Client: My target is an MD-2-related lipid-recognition domain-containing protein from the Culex pipiens complex: MVKLRTFFITFWIFCLCKTNYAKFVFNFDLEDNFKQCEDGIPMPALNMSTLKFSELDDSSMQVTGKVIFEDNYPPPIALRLYSLRKMRGAWVPGELSRSDFDVCMKLQIPTEPWYTFTKHFQQKRCPFRKGHEEILPDVPYQDLGLGLPADFAGEWKIFLEIIVNRNGRKVKECLTIPTTILEV

My starting nanobody is: QVQLQESGGGLVQPGGSLRLSCAASGLIDDIIFMGWFRQAPGKEREFVAMIFWSGSSTDYADSVKGRFTISRDNGKNTVYLQMDSLKPEDTAVYYCAAVSPPSGWLLNIGQKYSWGQGTQVTVSS

In silico complex, binder last:
Amino acid sequence: MVKLRTFFITFWIFCLCKTNYAKFVFNFDLEDNFKQCEDGIPMPALNMSTLKFSELDDSSMQVTGKVIFEDNYPPPIALRLYSLRKMRGAWVPGELSRSDFDVCMKLQIPTEPWYTFTKHFQQKRCPFRKGHEEILPDVPYQDLGLGLPADFAGEWKIFLEIIVNRNGRKVKECLTIPTTILEV
Amino acid sequence: QVQLQESGGGLVQPGGSLRLSCAASGLIDDIIFMGWFRQAPGKEREFVAMIFWSGSSTDYADSVKGRFTISRDNGKNTVYLQMDSLKPEDTAVYYCAAVSPPSGWLLNIGQKYSWGQGTQVTVSS
Repeated sequence: MVKLRTFFITFWIFCLCKTNYAKFVFNFDLEDNFKQCEDGIPMPALNMSTLKFSELDDSSMQVTGKVIFEDNYPPPIALRLYSLRKMRGAWVPGELSRSDFDVCMKLQIPTEPWYTFTKHFQQKRCPFRKGHEEILPDVPYQDLGLGLPADFAGEWKIFLEIIVNRNGRKVKECLTIPTTILEV
Repeated sequence: QVQLQESGGGLVQPGGSLRLSCAASGLIDDIIFMGWFRQAPGKEREFVAMIFWSGSSTDYADSVKGRFTISRDNGKNTVYLQMDSLKPEDTAVYYCAAVSPPSGWLLNIGQKYSWGQGTQVTVSS
């Protein structure tokens, strides 16, 4: 009797924890998928104009197209990711953030969110030289391997800053990715 | 770490103006956003205004749009909140906040606010 009641309480608590983690999909298929950051910092020297983001099914998206490197990306490639989320009609600082001093050694690590895309690169290592091309061949994606709390659904702006040294000069680039995080 | 010091609070009549200042020091090079929040007694801390550290973009809570202006002097590590047309409903402790992304090997899920100690704004006849 006591052991059976304890089992049901423990099972019920465990089930509640499972229902608090919902599946998400990152919807990048907004008007102008990649935009300049608001402070006029130049866009990355990546030609992504042929990328097409589309719904694959109710719980996943896909991307197809080409990424063309229009300038050199030598190591180290520093990354700063930060976000805004829309809450009650205002854009407030979001919980999604990351800084890395050099992502070159992490491009092919399966637990990284970019691995969903970078696993399709023919060139696995930096540097990426001007004129280099990579193809995304109908790449399916959902949550990019991220476990997110259920209350992260909604409208986001993801900012991705890239910092590289070119010709002895530190260059900062930034793009904005309007994103809807959809609970599925 | 970033240290924040607010100033400029006080008592003002309805329809009056105040200008709050927030001086930032320490590891300020990592700051992405700065902003203002406020907390009235018995209420949750609420968003008021935000500015990119570069000074190029701002946003406001609906309750203060058109009355409050956030700004930064590019030559100074100080963010300002100009509060005009003040109402009794604006009475609160005003907190400066700064947001910097943490360093890491993985995507970090969470906000990292640095907070000031707050400055009291009272709007009363």

How does it sit?

Consultant: All structures and binding changes here are computed, and none is confirmed by measurement. Numbering runs sequentially along each chain, without an antibody scheme.

In CDR1, Ile32 and Phe33 rest against target Tyr82, with Phe33 also covering Leu84 and Pro93. CDR2's Met50 and Phe52 share that leucine, while framework Phe47 meets target Ala90 and Val92. CDR3 combines nonpolar contacts with backbone hydrogen bonds to target Ser99.

Client: What does Leu107 to Ile do in CDR3?

Consultant: It is predicted to improve binding. The side chain leaves target Arg98 and Leu146 for Leu96, where isoleucine's earlier branch may fit better. This mutant becomes the parent sequence, the basis for further substitutions and comparisons.

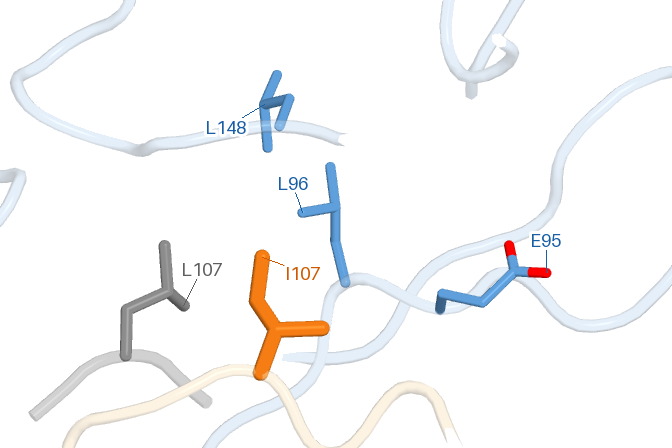
Leu107 to Ile, with the old binder overlaid on the new pose, shows the old side chain gray, the new orange, and target Glu95, Leu96 and Leu148 blue. The close-ups each come from a single predicted structure, whose polar contacts are dashed; the description keeps to bonds found in a majority of the models.

Client: And Asp59 to Thr in CDR2?

Consultant: That comes out behind in the prediction. Threonine keeps the hydrogen bond to target Trp91's backbone but loses aspartate's packing against Ala90 and Trp91. Binder Met50 also leaves target Leu84, so looser packing may be responsible.

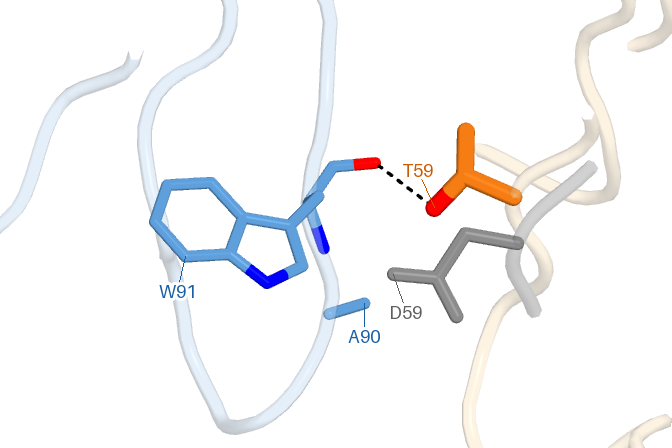
Asp59 to Thr appears beside target Ala90 and Trp91.

Client: What about Phe33 to Tyr, Ser103 to Asp and Ile107 to Pro together?

Consultant: This mutant underperforms badly in silico, with no reliable pose. Phe33's nonpolar cluster, Ser103's faint contact with target Ser99 and Ile107's contact with target Leu96 are all at stake, so this result cannot single out a cause.

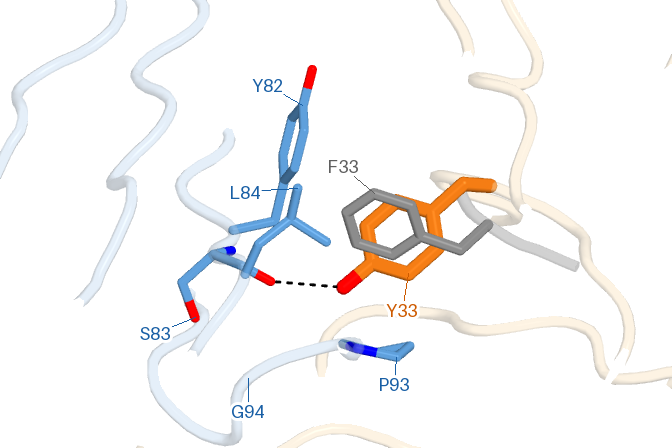
Phe33 to Tyr appears among target Tyr82, Leu84 and Pro93.

Client: How about Ile32 to Thr with Ile107 to Leu?

Consultant: The pair is predicted to impair binding severely, and no dependable pose emerges. The starting design accommodates Leu107, so suspicion falls on threonine, perhaps too polar to replace isoleucine against target Tyr82.

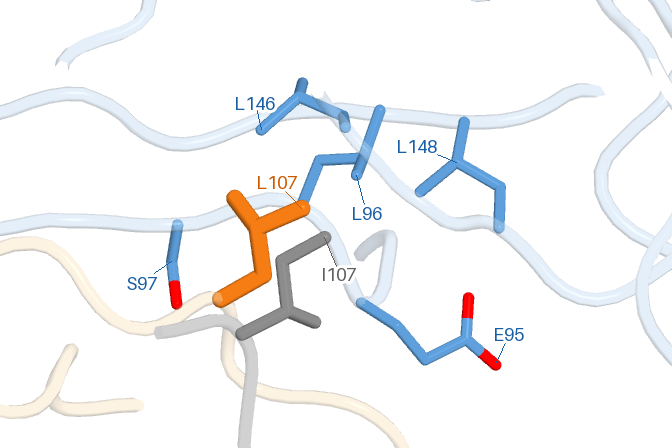
Ile107 to Leu is shown with target Leu96, Leu146 and Leu148.

Client: What happens with Asp29 to Asn?

Consultant: It is predicted to weaken binding. Either residue only grazes target Arg80, and CDR3 actually gains contacts, so the contacts do not explain this. Losing a negative charge near arginine might matter.

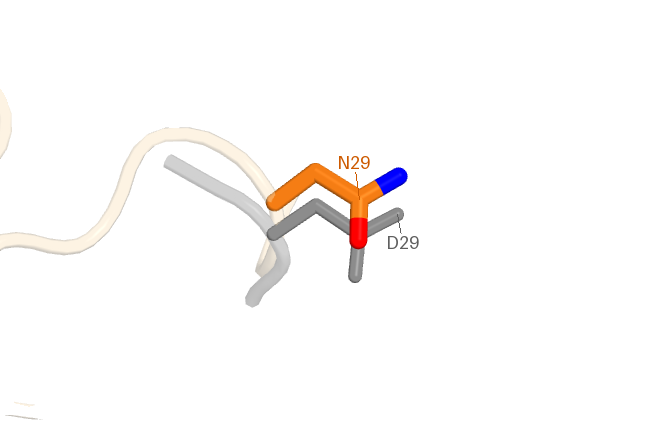
Asp29 to Asn is shown with no target residue close enough to draw.

Client: And Asp59 to Ile?

Consultant: It comes out far behind in the prediction, without a trustworthy pose. Isoleucine's side chain cannot hydrogen-bond to target Trp91's backbone, which may explain why it costs more than threonine.

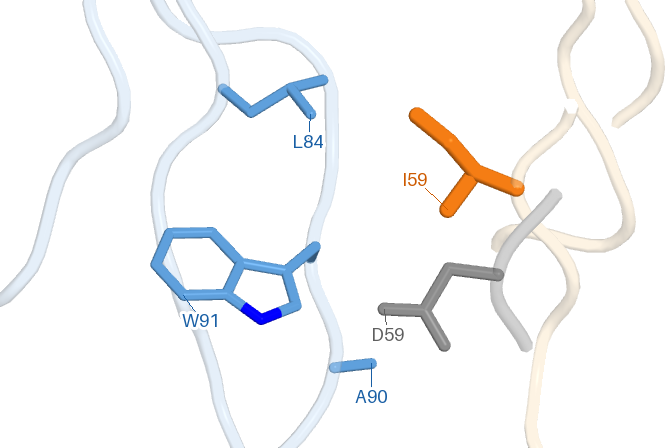
Asp59 to Ile appears near target Leu84, Ala90 and Trp91.

Client: What does Phe33 to Tyr do alone?

Consultant: It is predicted to weaken binding greatly, and suffices to leave the pose uncertain. The patch formed by target Tyr82, Leu84 and Pro93 may offer neither room nor a partner for the added hydroxyl.

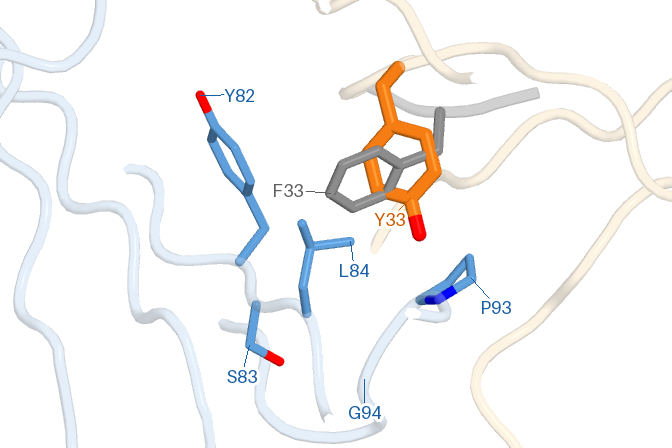
Phe33 to Tyr is shown against target Tyr82, Leu84 and Pro93.

Client: And Ile32 to Leu?

Consultant: This mutant underperforms heavily in silico and cannot be placed with confidence. Leucine is as nonpolar as isoleucine, so the contact with target Tyr82 probably depends on shape too.

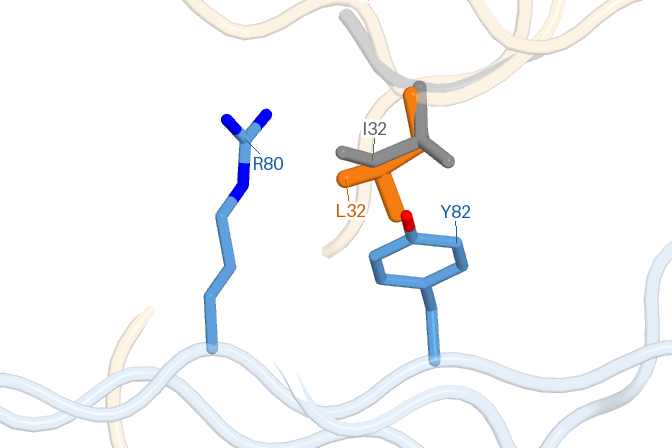
Ile32 to Leu appears beside target Arg80 and Tyr82.

Client: What about Pro102 to Ile with Leu106 to Gly?

Consultant: Together they are predicted to strengthen binding, and both enter the parent sequence. Position 102 keeps its backbone bond to target Ser99 and adds one to Ser97. Where Leu106 only brushes Ser97, glycine's backbone bonds to target Arg98 and Glu112. Binder Ser54 gains a bond to target Asp39, while Gly104 loses its bond to Ser99. A more flexible loop may settle closer, though neither substitution can take sole credit.

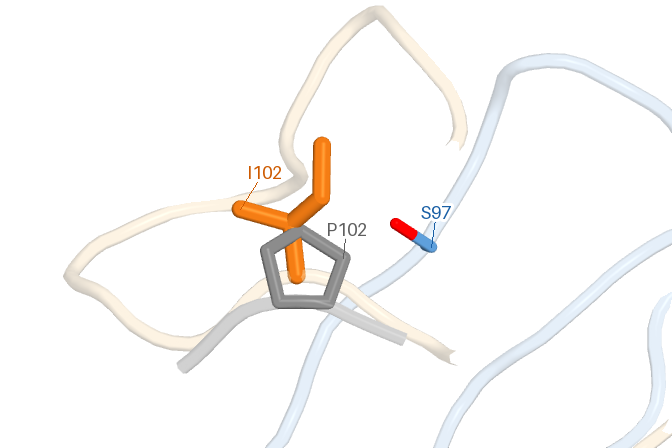
Pro102 to Ile is shown with target Ser97.

Client: How do Ser54 to Lys, Ile109 to Asn and Gly110 to Pro fare?

Consultant: They come out behind in the prediction. None of the new residues holds a lasting contact. Position 54 loses target Asp39, 109 loses nonpolar Pro149 and Phe152, and 110 loses backbone bonds to Glu95 and Ser97, plausibly because proline lacks an amide hydrogen. New packing by binder Trp105 apparently cannot compensate.

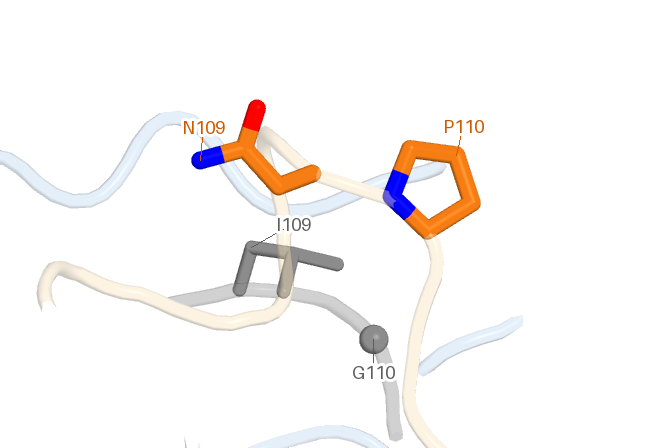
Ile109 to Asn and Gly110 to Pro appear with the old binder overlaid on the new pose and no target residue close enough to draw.

Client: And Ile102 to Glu?

Consultant: Glutamate is predicted to impair binding. The backbone bonds to target Ser97 and Ser99 survive, but binder Ile107 loses target Leu81 and binder Ile109 loses Pro149. The cost may lie further along the loop.

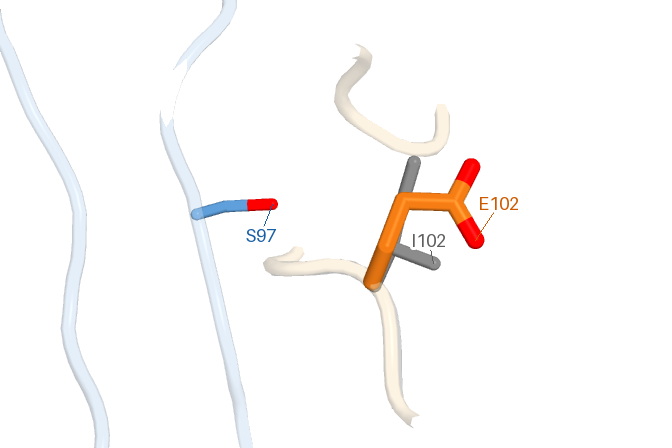
Ile102 to Glu appears beside target Ser97.

Client: What does Ile32 to Val do?

Consultant: It outperforms the parent sequence in silico and is carried forward. Valine still rests on target Tyr82, while binder Phe33, Asp59 and Pro101 gain packing on target Ser83, Trp91 and Tyr82, respectively. Met50 and Gly110 give up some contact. Valine keeps the early branch that leucine lacks without threonine's polarity, and its smaller size may let neighbours approach.

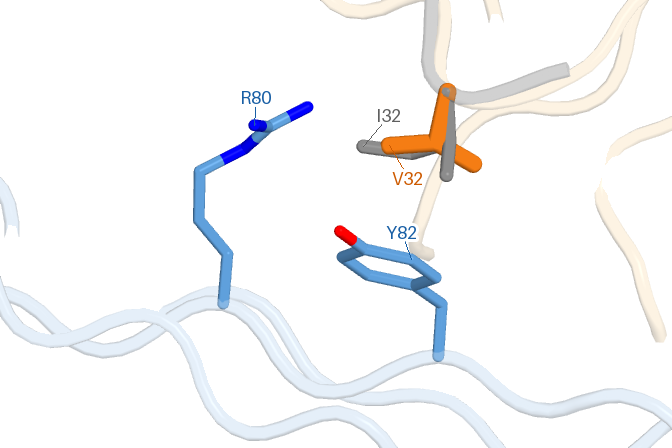
Ile32 to Val is shown with target Arg80 and Tyr82.

Client: What about Ile102 to Pro, Ser103 to Gly and Gly106 to Leu?

Consultant: That combination is predicted to weaken binding. Pro102 and Leu106 touch target Ser97 and Glu112, respectively, but those positions lose their backbone bonds to Ser97, Arg98 and Glu112. Position 103 loosens against target Ser99. Despite new bonds from neighbours, this hints that the parent's backbone arrangement fits better.

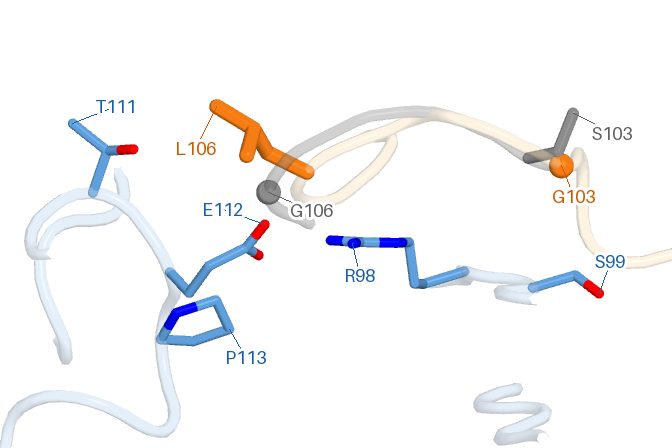
Gly106 to Leu and Ser103 to Gly appear near target Arg98, Ser99 and Glu112.

Client: And Ser103 to Pro, Trp105 to Ser and Gln111 to Ile?

Consultant: This mutant comes out ahead in the prediction and becomes the parent sequence. Ile111 keeps glutamine's packing on target Pro93, Gly94 and Glu95, without its bond to Gly94. Pro103 only skims target Ser99, and Ser105 gives up tryptophan's contacts with target Lys106 and Ile109. The joint benefit may arise elsewhere, as binder Asp29, Ser54 and Ser56 gain hydrogen bonds to target Arg80, Lys172 and Glu38, respectively.

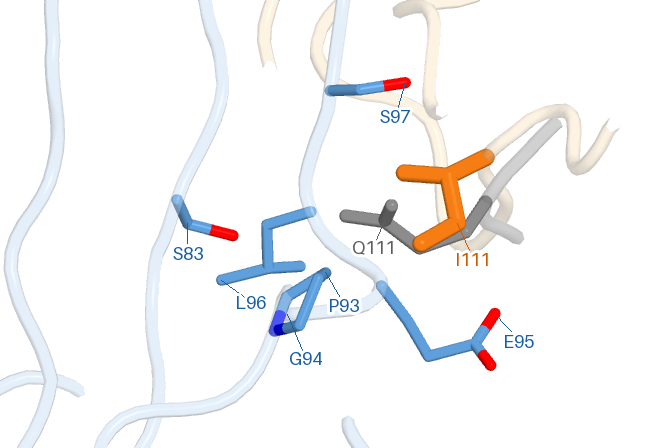
Gln111 to Ile is shown against target Pro93, Gly94 and Glu95.

Client: How does Gly106 to Ser fare?

Consultant: It underperforms in silico. The backbone still bonds to target Arg98 but loses Glu112, and binder Ile107 leaves target Pro113. Even a small side chain may disturb this turn.

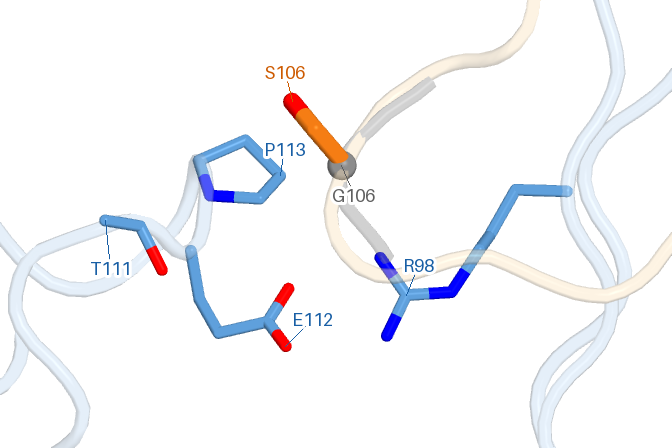
Gly106 to Ser appears among target Arg98, Glu112 and Pro113.

Client: What about Phe33 to Trp with Ile102 to Tyr?

Consultant: They are predicted to impair binding sharply, leaving no credible pose. Larger rings might crowd the patch around target Tyr82 and Leu84 or disrupt position 102's backbone bonds to target Ser97 and Ser99. Their effects cannot be separated.

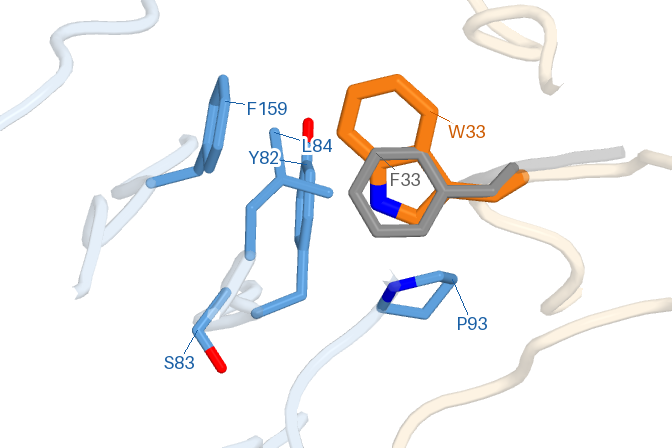
Phe33 to Trp is shown with target Tyr82, Leu84, Pro93 and Phe159.

Client: And Gly110 to Tyr?

Consultant: Predicted binding is about unchanged, so the parent sequence keeps glycine. The backbone bonds to target Glu95 and Ser97 persist, suggesting room for a ring, and packing gains and losses elsewhere seem to cancel.

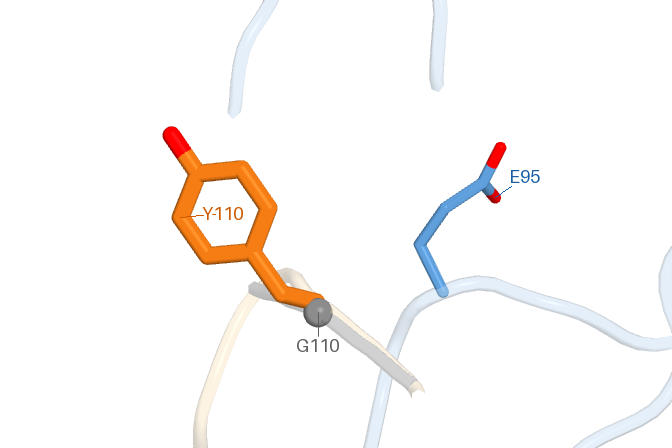
Gly110 to Tyr appears beside target Glu95.

Client: Which design is best overall?

Consultant: The one carrying Val32, Ile102, Pro103, Ser105, Gly106, Ile107 and Ile111 comes out far ahead of the start in the prediction, with a confidently modelled interface: QVQLQESGGGLVQPGGSLRLSCAASGLIDDIVFMGWFRQAPGKEREFVAMIFWSGSSTDYADSVKGRFTISRDNGKNTVYLQMDSLKPEDTAVYYCAAVSPIPGSGINIGIKYSWGQGTQVTVSS

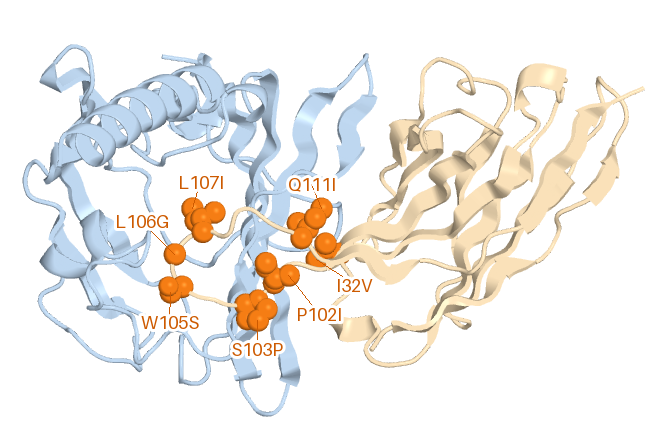
The whole complex shows the target pale blue, the binder pale orange, and side chains that differ from the start as orange spheres.

Client: So what does this target want from a binder?

Consultant: The predictions favor closely fitted nonpolar side chains: small, branched Val32 on target Tyr82, and Phe33 across Tyr82, Leu84 and Pro93, supported by binder Phe47, Met50 and Phe52. Polar Asp59 suits target Trp91, and Asp29 is preferred near target Arg80.

In CDR3, they favor backbone hydrogen bonds from positions 102, 106, 108 and 110 to the target stretch from Glu95 to Ser99, with glycine at 106 also reaching Glu112. Isoleucines at 107, 109 and 111 supply packing around target Leu96, Phe152 and Pro93, respectively.

They argue against leucine or threonine at 32, tyrosine at 33, threonine or isoleucine at 59, glutamate at 102 and a side chain at 106. Tryptophan at 33 and proline at 107 or 110 are also suspect, though only from combined substitutions.